The binder covers a largely helical surface of the flagellar export chaperone FliS from an unclassified Desulfotomaculum, where hydrophobic side chains lie among charged and polar ones. Structures and outcomes here are computed, so each verdict reflects a predicted interface and no measured affinity.

The target sequence is: MVKEQITSYAQNKVTTAPPEKLVLMLYEEALNFIAQAKQALEAGNLAKTNYFLGCSQKILNELRASLNFEAGEIAFNLERIYEYLNFRLMQANVKKDAKVLTEVVELLTEIKGAWAKSACKLSS

The starting minibinder is: SDEEFVRKLSKAVSIIKNQEDLSEEEKRRRIYYLANFFYDAAVAESGGTEEDRERFRRLVRAVFREYGLEYED

The two are predicted to dock like this:
């Protein structure tokens, strides 16, 4: 239910937003889900942990699917980075390890920042 | 800025270097992908001149050297 509503909302934003804004929104949603998963894990709520990590992994898959490989090596490098982050999210869920979730958040935050700055410069 | 680029890359390299579950070869591979991404993003942000490319390659090499790594030319 919540997953379907979030996906539908993201799809509606895609039809009305520039591509670079869509990617930024996906980064923000993934970070939000990982933060909620970490909070649930620290509270011992494994059902919510599993749910939010699943949501975040779906967002990372959407980011991977949105890559434009005509942009050159940056798209290939991003694909490998997204693959790595998904793997670490899976490991964090299997091991119930909040430290791994913190590492994923830190990496994804830096990636988002670099991406946002490069996209904004292209528009100006 | 150069400082911001070095901070972002150093943070990312540190996170990967401190992984407990990856071989040293896997760490190097993941660090390489991140470095190339941050390099490409920084060059695009700065306007893409050859001077900018050389500038950011030097910064990547400096960060790599700090962590005992070599960046491929």
């Amino acid at each position: 239910m919540v997953k379907e509503q979030i996906t539908s909302y993201a799809q509606n934003k895609v039809t009305t937003a520039p591509p670079e804004k869509l990617v930024l929104m996906l980064y923000e949603e993934a970070l939000n889900f990982i933060a909620q998963a970490k909070q649930a894990l620290e509270a011992g709520n494994l059902a919510k942990t599993n749910y939010f990590l699943g949501c975040s992994q779906k967002i990372l898959n959407e980011l991977r699917a949105s890559l434009n490989f005509e942009a050159g090596e940056i798209a290939f490098n991003l694909e490998r980075i997204y693959e790595y982050l998904n793997f670490r999210l899976m490991q964090a869920n299997v091991k119930k390890d909040a430290k791994v979730l913190t590492e994923v958040v830190e990496l994804l935050t830096e990636i988002k920042g670099a991406w946002a700055k490069s996209a904004c410069k292209l528009s100006s | 800025s150069d400082e911001e680029f070095v901070r972002k890359l150093s943070k990312a390299v540190s996170i990967i270097k401190n992984q407990e579950d990856l071989s040293e070869e896997e760490k190097r591979r993941r660090i390489y992908y991140l470095a190339n991404f941050f390099y490409d993003a920084a060059v695009a942000e700065s306007g893409g001149t050859e001077e900018d490319r050389e500038r950011f390659r030097r910064l990547v090499r400096a960060v790599f050297r700090e962590y005992g790594l070599e960046y491929e030319d």

The binder's first helix lies against target E103, E106, L107 and E110, and the following loop reaches target Y84, R88 and K95. Its second helix crosses target I74, L78, I81, I111 and A114. Each step mutates the template, meaning the best design so far, and is compared with it.

The first step is F37Q, in the second helix, where the phenylalanine rests against target I74, L78, I81, I111 and A114. The variant scores far below the template, and the model cannot place it reliably. A polar amide is probably a poor substitute for a large ring in such hydrophobic surroundings.

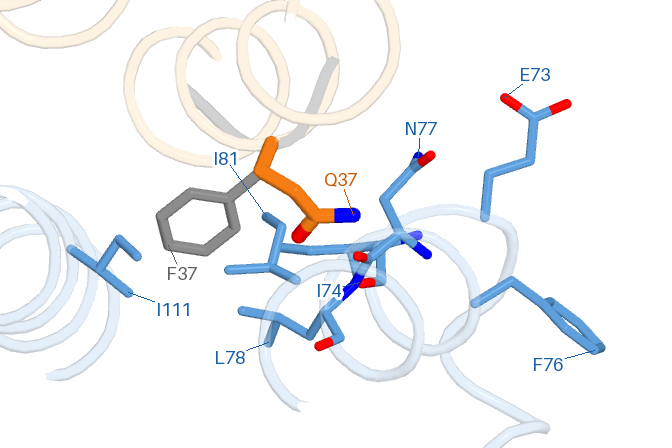
F37Q laid onto the template's pose near target I74, L78, I81 and I111, with the old side chain gray, the new one orange and target residues blue. Throughout, dashed lines are the polar contacts of just the one model drawn; a bond that most other predictions lack is treated as absent in the text.

One turn along, A41V replaces an alanine that touches target A114. By the model, this design is less likely to bind. Valine keeps the contact, while binder Q19 loses its hydrogen bond to target Y84. The branched side chain may fit awkwardly here, and valine also favors helices less than alanine does.

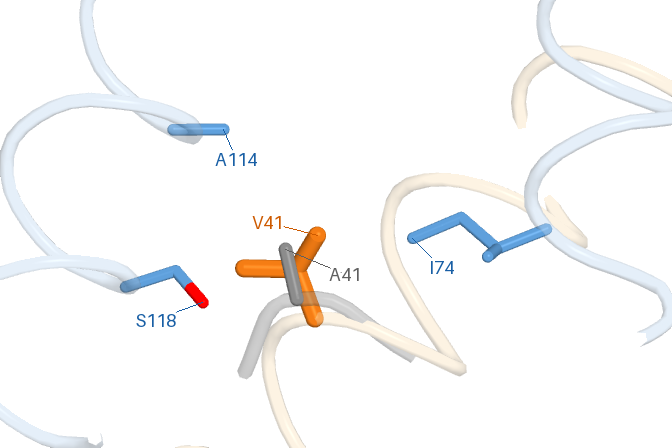
A41V beside target I74, A114 and S118.

A41S changes the same alanine opposite target A114. It scores level with the template, which stays. Serine retains the contact and hydrogen-bonds to target S118 and the backbone of A114, perhaps just repaying the cost of taking its hydroxyl out of water. The Q19 bond disappears here too, so that loss is unlikely to explain the valine result.

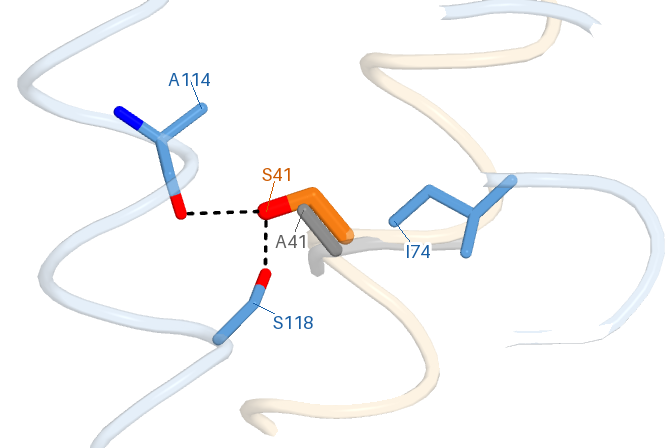
A41S with target I74, A114 and S118.

Further down the second helix, E45L replaces a glutamate lying against target K117. The score falls far below the template's, and no dependable pose emerges. Negative charge may suit this lysine-bearing edge of the site, although the template shows no salt bridge there.

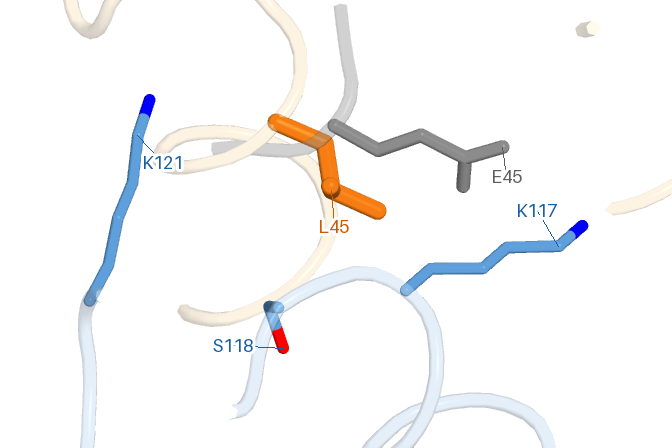
E45L near target K117, S118 and K121.

K8L+K11R alters the first helix, where K8 grazes target E110, G113 and A114, and K11 leans on target E106 and E110. The model rates the pair much less likely to bind and leaves its placement uncertain. Removing a positive charge near the target's glutamates could hurt, as could arginine's broader tip, but the effects cannot be separated.

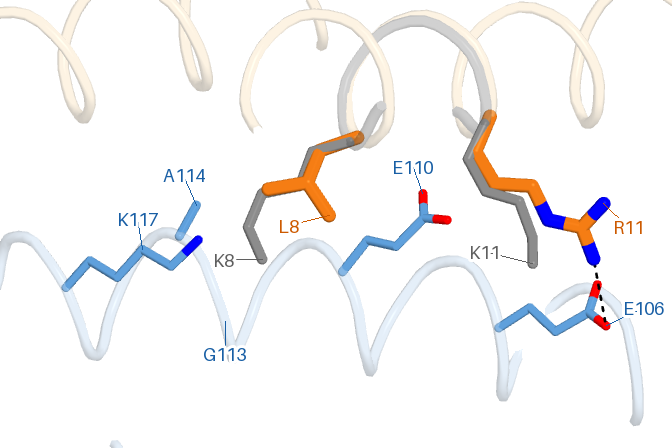
K8L+K11R with target E106, E110, G113, A114 and K117.

F37M+E45Q changes both the ring in the target's hydrophobic patch and the glutamate beside target K117. This design scores far below the template, again without a trustworthy pose. Methionine lacks the ring's broad face and glutamine lacks the charge, so either could be responsible.

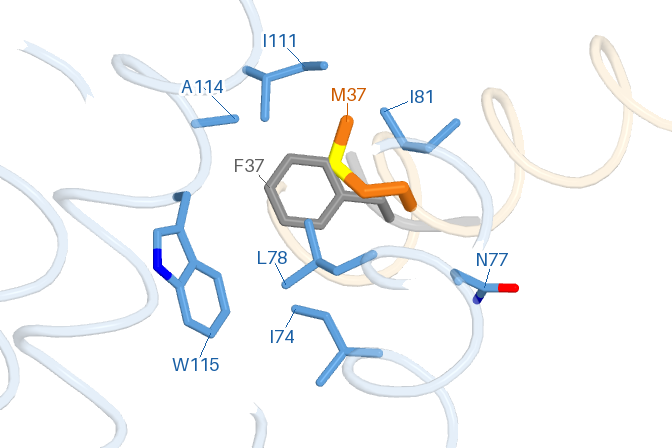
F37M among target I74, L78, I81, I111, A114 and W115.

Next comes L34I+D40L, in the second helix. L34 touches target I81 and I111, and D40 sits against target I74. The pair scores far above the template and replaces it. I34 keeps the same partners, while L40 contacts target E73 as well as I74. The gain comes even though binder D21 loses its salt bridge to target R88. Leucine plausibly covers I74 better than aspartate and removes a negative charge near E73, but isoleucine's shape could matter just as much.

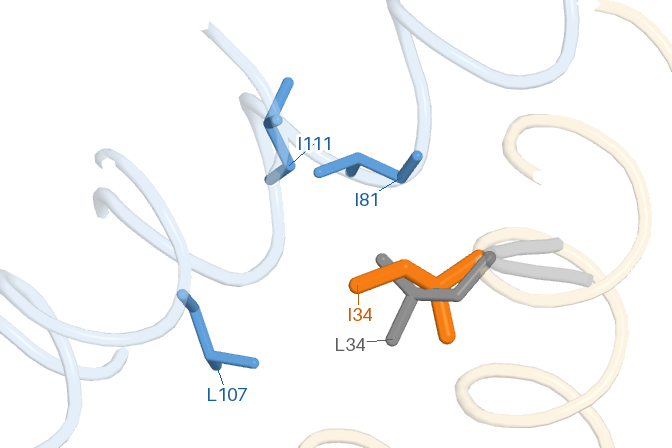
L34I facing target I81, L107 and I111.

In the new template, R30 forms a salt bridge with target E83 and lies against Y84, while E45 still meets target K117. R30K+E45S changes both. It is far less likely to bind, by the model, and has no reliable pose. Every variant so far that lacks E45 has fared this way, which casts suspicion on E45S without clearing R30K.

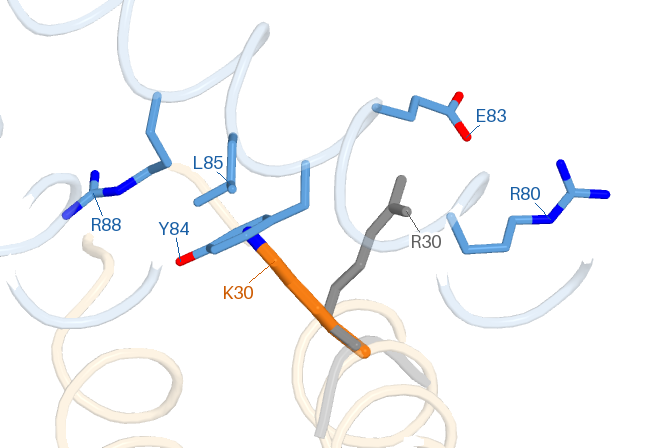
R30K laid onto the template's pose near target R80, E83 and Y84.

A12S+R30N combines a first-helix alanine that only brushes target L107 with another change to the arginine at target E83 and Y84. This variant scores above the template, and both mutations carry forward. S12 lightly touches target L107 and E110, and N30 keeps the Y84 contact without the salt bridge. Elsewhere, binder I15 reaches target E106, and binder D21 regains its bridge to target R88 while losing a hydrogen bond to Q91. Binder K8 also comes close to the like-charged target K117. A small resettling of the interface may account for the gain, and the E83 bridge appears dispensable.

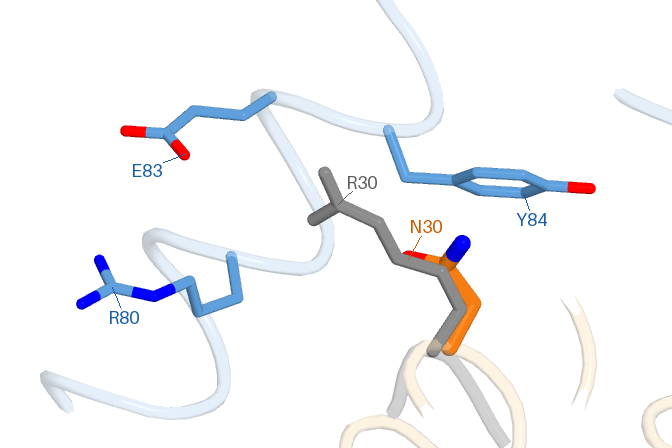
R30N with target R80, E83 and Y84.

Y67N changes a third-helix tyrosine that has no consistent contact with the target. The score is essentially unchanged, and the template stays. Asparagine makes no steady contact either, as expected away from the interface, although binder E45 now also touches target K121.

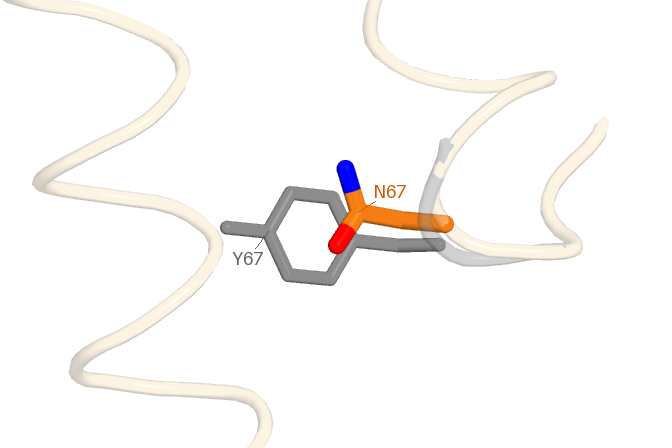
Y67N, with no target residue close enough to be drawn.

N30R+I34L restores the starting residues at two positions, where N30 touches target Y84 and I34 touches target I81 and I111. The design scores far below the template and cannot be placed with confidence. Since R30 was present when L34I+D40L scored well, the return to leucine is the stronger suspect. Isoleucine may fit this patch better, though the starting design docks with leucine, so context probably matters.

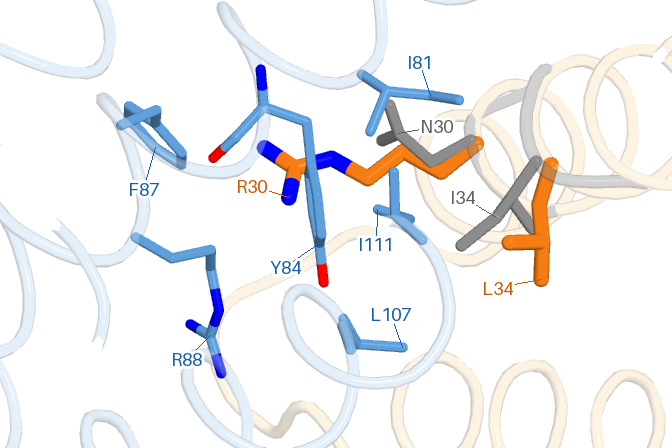
N30R+I34L laid onto the template's pose near target I81, Y84 and I111.

D21E+A41W lengthens the loop aspartate that bridges to target R88 and K95, and enlarges an alanine now only skimming target I74, A114 and S118. The model finds this pair less likely to bind. E21 keeps K95 and hydrogen-bonds to target Q91, but loses R88. W41 presses against target I74, A114 and W115 and hydrogen-bonds to the A114 backbone, while binder F38 loses touch with A114. The indole may crowd its neighbors, consistent with the valine result, though D21E could contribute.

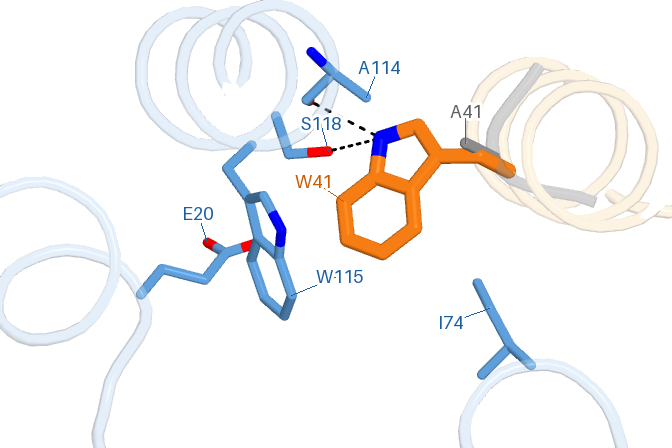
A41W beside target I74, A114, W115 and S118.

Q19A shortens a loop glutamine that hydrogen-bonds to target Y84 and lies against Y84 and R88. It scores above the template and takes its place. Alanine makes only glancing contact with target Y84, R88 and E103. Its neighbor, binder E20, gains a backbone hydrogen bond to target R88 and a salt bridge to K99, despite approaching the like-charged D97. Binder D21 gives up its R88 bridge. The smaller side chain probably lets the loop settle into a better position.

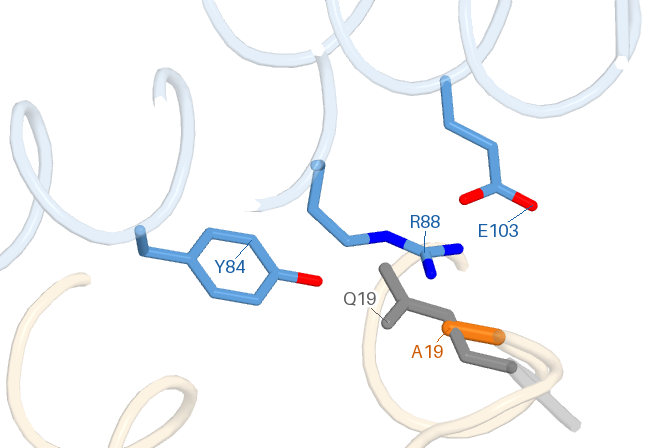
Q19A with target Y84, R88 and E103.

S12I+A19F enlarges two lightly engaged residues, S12 near target L107 and E110, and A19 near target Y84, R88 and E103. By the model, binding becomes far less likely. I12 now packs against L107 and E110, and F19 against R88 and E103. However, binder K11 loses its packing on target E110, and binder E20 loses its backbone bond to R88. Bulk at either position may displace more useful contacts than it adds.

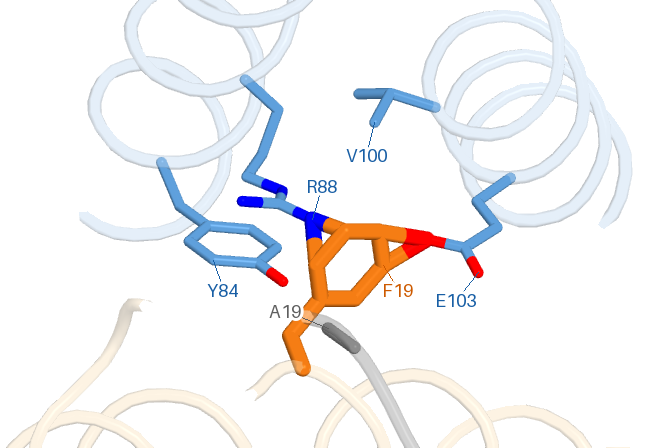
A19F near target Y84, R88, V100 and E103.

A19Q+L40Q puts glutamine in place of both the small loop alanine near target R88 and the leucine on target E73 and I74. The result scores below the template. Q19 hydrogen-bonds to target R88 and binder D21 recovers its bridge there, but binder E20 loses its bonds to target R88 and K99. Q40 keeps leucine's partners and adds hydrogen bonds to target N77 and the I74 backbone. Undoing Q19A could explain the decline by itself, leaving the effect of L40Q unclear.

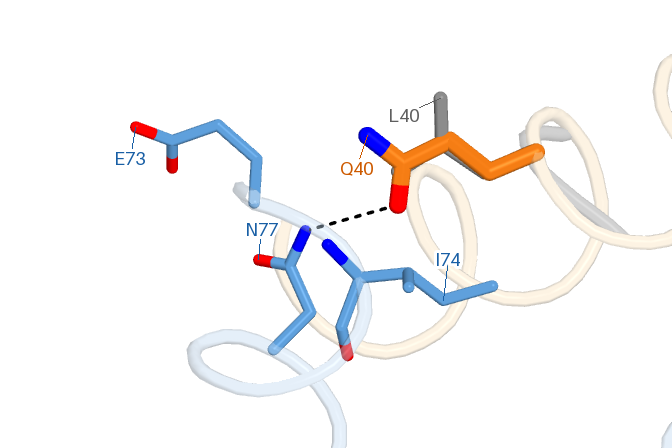
L40Q with target E73, I74 and N77.

N30H+F37M changes the asparagine on target Y84 and the phenylalanine, which now touches target W115 as well as its original partners. The model judges this variant less likely to bind. H30 keeps Y84, and the backbone of binder A41 gains a hydrogen bond to target S118. M37 still meets target I74, L78, I81 and I111, but no longer A114 or W115. Incomplete filling of the patch is a likely cause, although histidine's share is unknown.

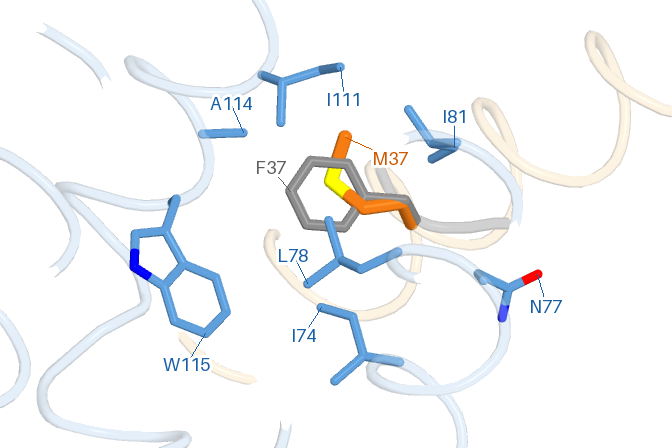
F37M with target I74, L78, I81, I111, A114 and W115.

L40Y substitutes an aromatic ring for the leucine against target E73 and I74. It scores on a par with the template, which is retained. Tyrosine touches the same residues, suggesting that this position has room for a larger side chain but gains little from one.

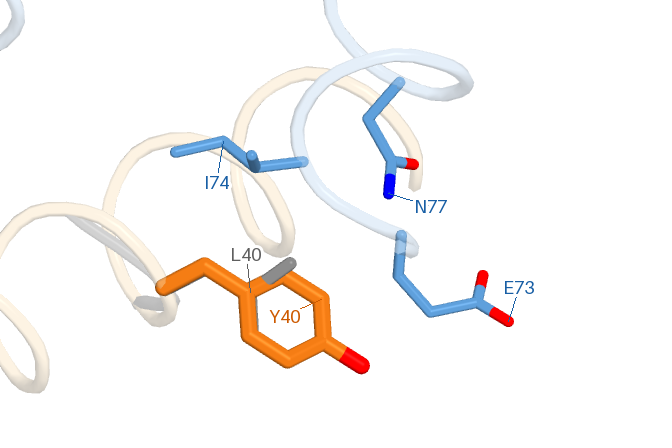
L40Y beside target E73, I74 and N77.

The best design overall carries A12S+Q19A+R30N+L34I+D40L. It scores far above the starting design, and its predicted interface is confident.

Its sequence is: SDEEFVRKLSKSVSIIKNAEDLSEEEKRRNIYYIANFFYLAAVAESGGTEEDRERFRRLVRAVFREYGLEYED

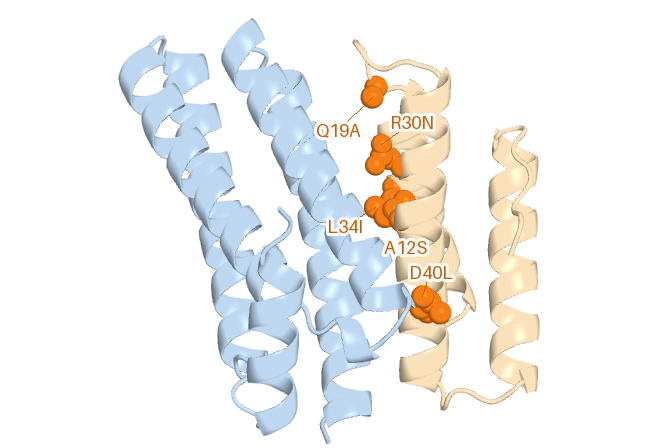
The final complex, with the target pale blue, the binder pale orange and side chains that differ from the start as orange spheres.

The predictions favor a binder that fills the hydrophobic patch formed by target I74, L78, I81, I111, A114 and W115. Phenylalanine at binder position 37 is central, supported by F38 and probably best accompanied by isoleucine at 34. Leucine or tyrosine at 40 covers target I74, while alanine or serine suits 41. Around this core, the favored design keeps E45 beside target K117, and R7 and K11 paired with target E110. Binder I15 and I16 cover target L107, and I16, L22 and N30 meet target Y84. Alanine at 19 appears to let binder E20 reach target R88 and K99, with D21 bridging to K95.

The predictions argue against giving up the ring at 37 or the glutamate at 45, and against bulk at 19, 41 and possibly 12, though several of these warnings rest on paired mutations. Extra hydrogen bonds or packing contacts do not reliably raise the score, especially when neighboring residues lose theirs.